# Swapping side chains in an antibody against an SseB domain protein

The target is an SseB protein N-terminal domain-containing protein from Pseudonocardiaceae.

Target sequence: MSTDSARVTAPEVIPPVVYVPCSAVAEDEVTVDVRESRNGERVLLVYSALDRLIELAGPHQPWVLLPTAQLEQVNEYAPFDMIVFDMEIPEEHRRKAA

Starting antibody Fv, numbered sequentially along each chain: VH: QVQLQESGPGLVKPSETLSLTCTVSGGSRISPSSTVGWIRQPPGKGLEWIGSIYQGGSNNYNPSLKSRVTISVDTSKNQFSLKMNSMTAADTAVYYCARYLRIKVPNNEESLILILRYWGQGTLVTVSS VL: QSALTQPPSVSGAPGQRVAISCTGSSANVRLFLIFHWYQQLPRTAPKLLIYGNQVRTSGVPDRFSGSQSGTSASLVITGLQPEDEADYFCQSYDFRSRILVFGTGTKVTVL

A model of the two together, with the target as the first chain:
Amino acid sequence: MSTDSARVTAPEVIPPVVYVPCSAVAEDEVTVDVRESRNGERVLLVYSALDRLIELAGPHQPWVLLPTAQLEQVNEYAPFDMIVFDMEIPEEHRRKAA
Amino acid sequence: QVQLQESGPGLVKPSETLSLTCTVSGGSRISPSSTVGWIRQPPGKGLEWIGSIYQGGSNNYNPSLKSRVTISVDTSKNQFSLKMNSMTAADTAVYYCARYLRIKVPNNEESLILILRYWGQGTLVTVSS
Amino acid sequence: QSALTQPPSVSGAPGQRVAISCTGSSANVRLFLIFHWYQQLPRTAPKLLIYGNQVRTSGVPDRFSGSQSGTSASLVITGLQPEDEADYFCQSYDFRSRILVFGTGTKVTVL
């Protein structure tokens, strides 16, 4: 799995597909979310299951399923420093109901 | 539900230009984030991608057809079109318009995934004298 | 010649398993990482079935599954039903050249 240049924090078993939060959703176009930590690091958050995404990122967080193998291509297009699985997003930073 | 409908002539003479229009209805309009395009299928044969246009920047065409093809969008009419010059009998096919789903990353125009989510019903174009 | 080759036809009896391969014939490895699949019922437009190698679209039965390995992808139909008789096409996309490529197509016949 994963990219040559990015650090990965992952469960012992890496799923073949991951739920990836989206920063923007339109009828014809979906943009995956790449976030910046307070240290300036670029972080790709991914979730191993839908119920974990809902629990840890909230029920209003848009997402797309991507093959785990494609995360290298994500890094090529929008470089990130690490991939983090199943991280809890603090409630004040979660998406609100539309 | 988004619906696509092709319109144009069913018969074109050799060497002439094919002109087809796809009208979008029943859902959200074509927008700056839309990617639309055309695919064709000769009778009894496989699918051949003709090209696509992304409203935010790029037009891309099948290299084997590129010299003869133009795809354009008229957002005010919620339509897009195909022009293909110098038609021959080998161009006889069902022509489909399509509206894509595009998955991308921030601050980059490149597509991670580009798939044909909505298809028109198709229109047969025959090239014959 | 398409860069993605499929067998021209496969067949099976109802309830059986069939598999459709989609194999790259190009040196361009990016065409062989992510595959999508379309079903084309007789005299209809194609319809997206699976994207991202294995993700079924809404309404697609779980008897359809996809996978990718090396330079090839596979679409598997288990519990074959008469309504599965159709043409099936794989599709890939090369993000560097921005070329979209369909496989050669496979006719599935239910015996």

All structures and binding changes here are computed predictions, not laboratory measurements.

## 1. Heavy-chain V105L

What does heavy-chain V105L do to the starting design, our first reference?

Result: Predicted binding is about the same, so the reference stays. In the CDR-H3 loop, valine rests against target V32, V74, Y77 and A78. Leucine, also hydrophobic, keeps all but Y77, which may explain the even trade.

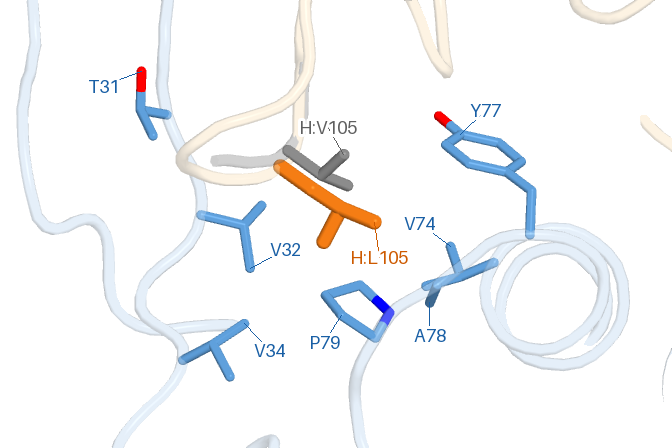
Heavy-chain V105L near target V32, V74, Y77 and A78, with the old side chain gray, the new one orange and target residues blue. The close-ups each come from a single predicted structure, whose polar contacts are dashed; a bond that most other predictions lack is treated as absent in the text.

## 2. Heavy-chain S28G, Y100F and I103L

How do heavy-chain S28G, Y100F and I103L fare together?

Result: The trio is computed to be neutral and is not kept. Heavy-chain L103 settles against target V30, V32 and V64, which isoleucine only grazes. However, heavy-chain G28, R117 and Y118 lose contacts with target E27, while position 100 stays marginal. Gains and losses may cancel.

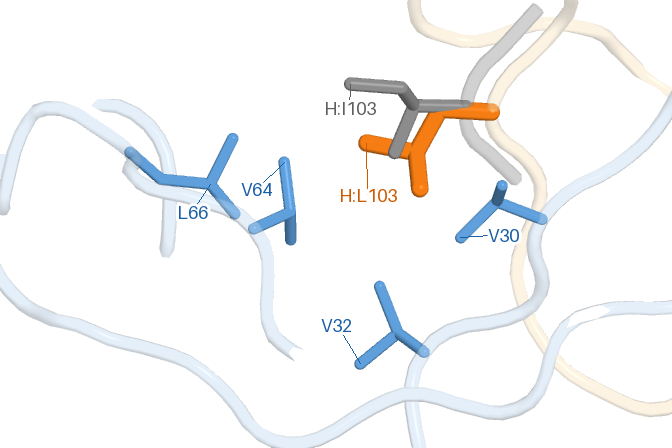
Heavy-chain I103L beside target V30, V32, V64 and L66.

## 3. Heavy-chain S28A

What happens with heavy-chain S28A?

Result: This swap is predicted to diminish binding and is dropped. The CDR-H1 serine lies against target E27, whereas alanine has no lasting contact, and the salt bridge from heavy-chain R117 to E27 disappears. The previous steps lose those contacts without penalty, so they do not fully explain the decline.

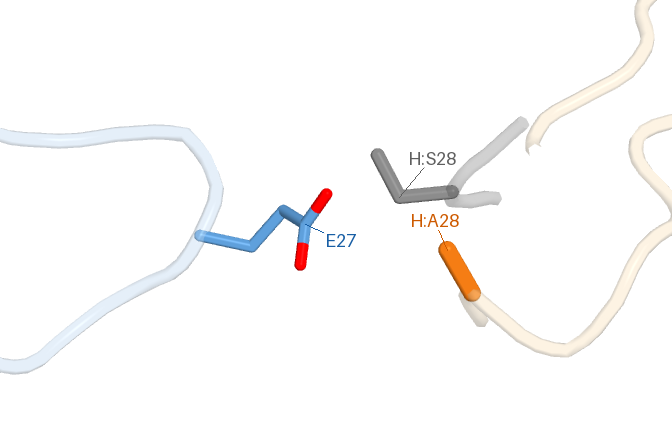
Heavy-chain S28A beside target E27.

## 4. Heavy-chain S34K

How does the design respond to heavy-chain S34K?

Result: It is far less likely to bind, by the model, and the reference stands. Serine sits against target D28 and hydrogen-bonds to it. Lysine only skims target E27 and D28, suggesting that a short polar group fits this acidic loop better than a long positive one at this position.

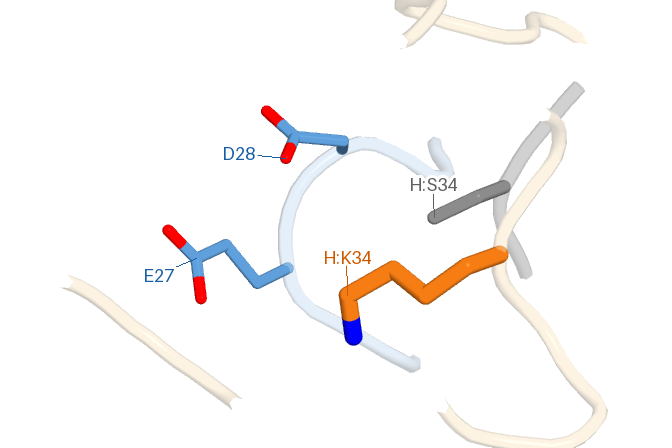
Heavy-chain S34K near target E27 and D28.

## 5. Heavy-chain L101V

What follows from heavy-chain L101V?

Result: The swap is computed to be strongly unfavorable, so leucine stays. Leucine leans on target D28, while valine hardly reaches the E27–V30 stretch. Heavy-chain S33 and S34 also lose their packing there, so the smaller, beta-branched residue may disturb how neighboring loops sit.

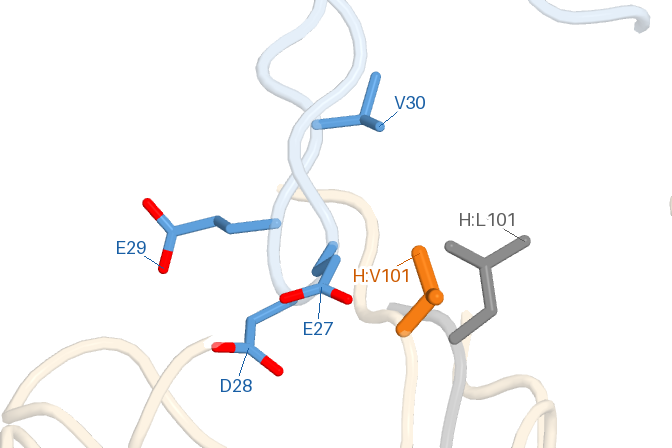
Heavy-chain L101V alongside target E27, D28, E29 and V30.

## 6. Heavy-chain V105L and N107D, light-chain I34V

What comes of combining heavy-chain V105L and N107D with light-chain I34V?

Result: The combination is predicted to boost binding and becomes the reference. Heavy-chain L105 keeps target V74 and trades V32, Y77 and A78 for F80. Heavy-chain position 107 has no stable contact before or after, and light-chain V34 meets target P67 and Q70 just as isoleucine does. V105L alone is neutral in step 1, and the contacts do not reveal which swap or pairing helps.

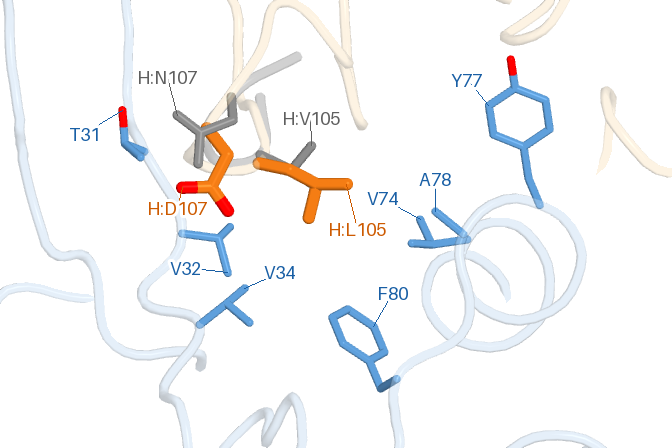
Heavy-chain V105L and N107D, with target residues including V32, V74, Y77 and F80.

## 7. Heavy-chain L101R

Where does heavy-chain L101R lead?

Result: By the model, binding is about as likely as before, and leucine remains. Arginine gives up close contact with target D28 and only brushes that region. Valine loses the same contact in step 5 at great cost, so that loss alone cannot explain both outcomes. Arginine's flexibility may be easier to accommodate, though the reference also differs.

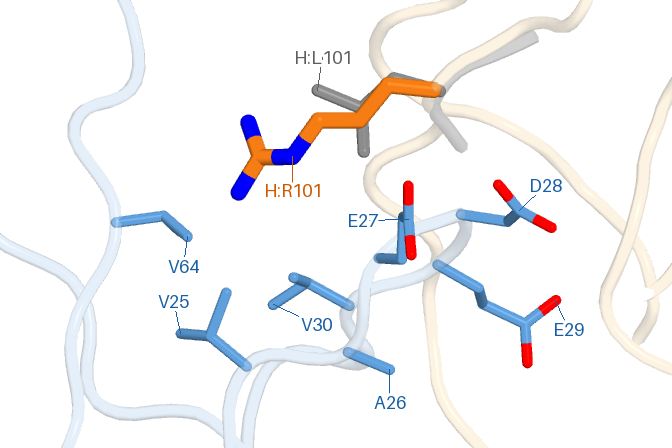
Heavy-chain L101R near target V25 through V30.

## 8. Heavy-chain P106S

What is the effect of heavy-chain P106S?

Result: This swap is computed to be favorable and joins the reference. Proline rests on target T31 and V34. Serine instead forms a backbone-to-backbone hydrogen bond with target V32, and its hydroxyl bonds to the backbone of V32 and V34. Unlike proline, serine has a backbone NH, which plausibly helps CDR-H3 pair further along the target strand. Next door, heavy-chain D107 now reaches target V34 and R42.

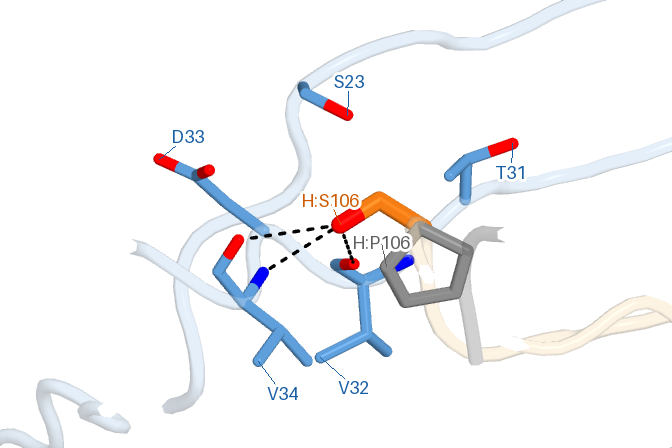
Heavy-chain P106S alongside target T31, V32, D33 and V34.

## 9. Heavy-chain I113P

How does heavy-chain I113P play out?

Result: It is predicted to diminish binding sharply and is discarded. Isoleucine only grazes target L66 and Q70, and proline makes no lasting contact. Yet the antibody shifts, breaking the hydrogen bonds from the heavy-chain S34 and S106 side chains to target D28 and V32, respectively. Proline's constrained backbone probably distorts CDR-H3.

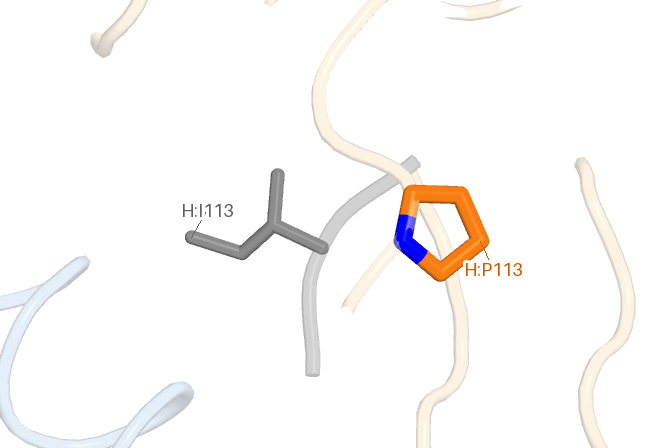
Heavy-chain I113P, with the old binder overlaid on the new pose and no target residue near enough to draw.

## 10. Heavy-chain L101M and R102S, light-chain F95V

What do heavy-chain L101M and R102S do alongside light-chain F95V?

Result: The model makes this design less likely to bind, so the reference holds. Heavy-chain S102 preserves the backbone bonds to target D28 and V30 but loses arginine's salt bridge to E29. Heavy-chain M101 loses leucine's packing against target D28 and E29. Light-chain V95 retains target Y77 but lets go of Q73 and V74. Any of these losses could contribute.

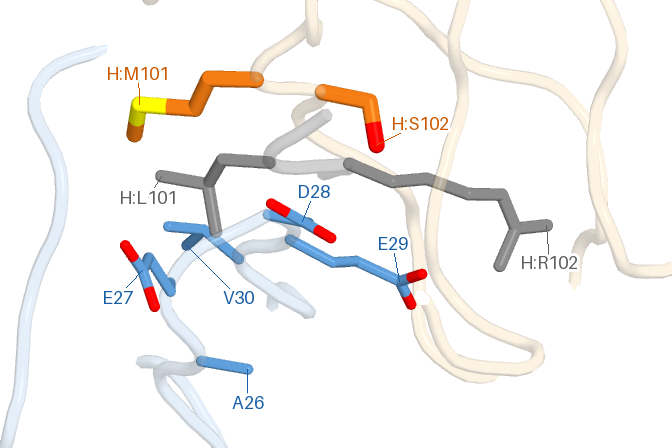
Heavy-chain R102S and L101M near target A26 through V30.

## 11. Light-chain L31N

What does light-chain L31N bring?

Result: Computed binding is essentially unchanged, and the swap is left behind. A backbone hydrogen bond links the CDR-L1 leucine to target Q73, which asparagine scarcely touches. That bond appears dispensable.

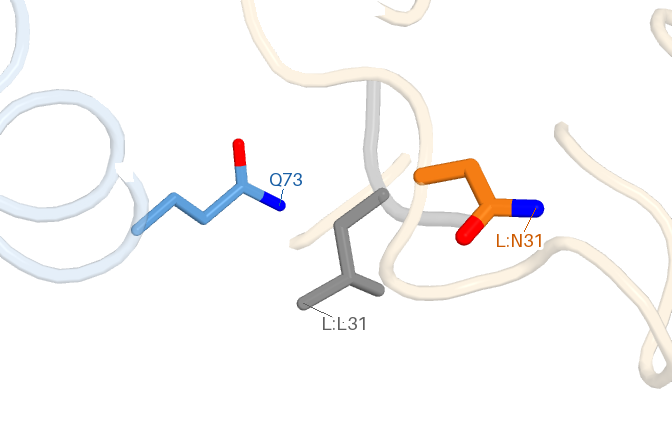
Light-chain L31N beside target Q73.

## 12. Light-chain L33M

How does light-chain L33M compare with the reference?

Result: The two are about equally likely to bind, by the model, so leucine stays. It covers A69, Q70 and Q73 on the target helix, while methionine covers A69 and Q73. Heavy-chain L112 and I113 pick up target Q70, perhaps compensating.

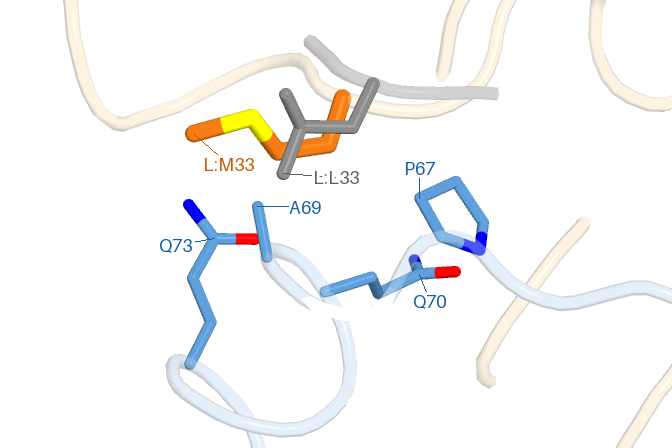
Light-chain L33M near target P67, A69, Q70 and Q73.

## 13. Heavy-chain I113Q

What about heavy-chain I113Q?

Result: The swap is computed to be neutral and is not adopted. Glutamine turns isoleucine's glancing contact with target Q70 into packing and a hydrogen bond, but heavy-chain D107 no longer lies against target R42. Tolerance of glutamine supports the idea that proline's trouble here is backbone geometry.

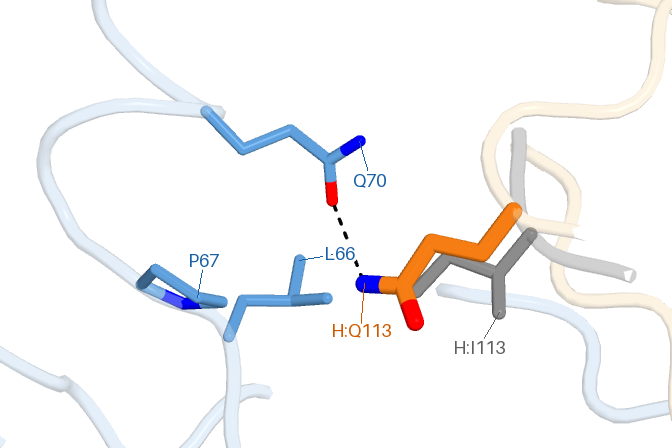
Heavy-chain I113Q near target L66, P67 and Q70.

## 14. Heavy-chain L105W

How does the interface take heavy-chain L105W?

Result: Predicted binding holds level, and the reference is retained. Leucine now contacts target V32 and V34, and tryptophan adds V74 and F80. Heavy-chain D107 again loses its packing against target R42. The hydrophobic patch seems to accept a large ring without rewarding it.

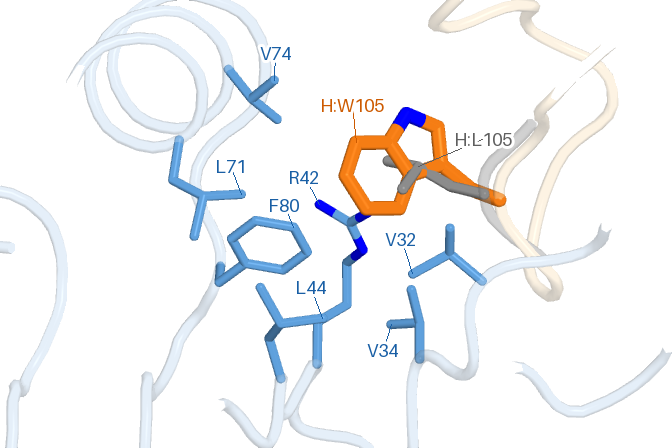
Heavy-chain L105W among target V32, V34, R42, V74 and F80.

## 15. Heavy-chain S28Q and K104Y, light-chain L31H

What happens when heavy-chain S28Q and K104Y accompany light-chain L31H?

Result: The set is computed to be strongly unfavorable and is rejected. Heavy-chain Q28 gains packing against target E27, and heavy-chain Y104 keeps lysine's contacts along target E29–V32. Light-chain H31 loses the bond to target Q73. The antibody also repositions, breaking heavy-chain R102's salt bridge to target E29 and lifting heavy-chain L105 off target V32 and V34. That movement may explain the decline, but no single swap can be blamed.

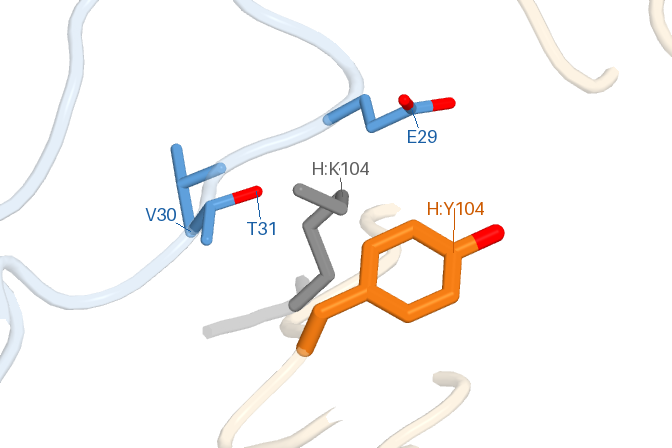
Heavy-chain K104Y alongside target E29, V30 and T31.

## The design and its lessons

The best design is the reference from step 8, carrying heavy-chain V105L, P106S and N107D plus light-chain I34V. By the model, it is far more likely to bind than the start, and its interface is predicted with confidence.

Final sequence: VH: QVQLQESGPGLVKPSETLSLTCTVSGGSRISPSSTVGWIRQPPGKGLEWIGSIYQGGSNNYNPSLKSRVTISVDTSKNQFSLKMNSMTAADTAVYYCARYLRIKLSDNEESLILILRYWGQGTLVTVSS VL: QSALTQPPSVSGAPGQRVAISCTGSSANVRLFLVFHWYQQLPRTAPKLLIYGNQVRTSGVPDRFSGSQSGTSASLVITGLQPEDEADYFCQSYDFRSRILVFGTGTKVTVL

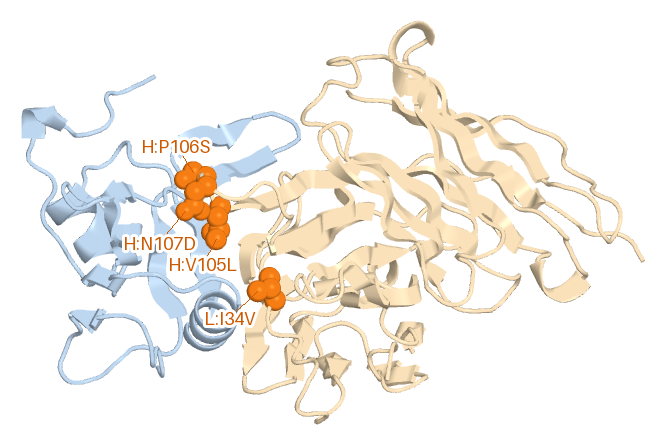
The whole final complex, with the target pale blue, the binder pale orange and side chains that differ from the start as orange spheres.

The predictions favor a CDR-H3 that pairs with the target backbone from D28 to V32, through heavy-chain R102, K104 and S106. Serine in place of proline at 106 is the only gain isolated to one swap.

Around that pairing, they favor complementary polar groups. Heavy-chain R99 and R102 form salt bridges with target D28 and E29, heavy-chain D107 pairs with target R42, and small heavy-chain S34 hydrogen-bonds to target D28.

Hydrophobic residues complete the modelled interface. Heavy-chain position 105 accepts valine, leucine or tryptophan, while light-chain L33, V34 and F95 cover the target from P67 along the helix to Y77.

In the heavy chain, the predictions argue against lysine at 34, valine at 101, proline at 113 and, less strongly, alanine at 28. They also disfavor the combinations in steps 10 and 15, both of which lose heavy-chain R102's salt bridge. Extra side-chain contacts do not by themselves improve predicted binding.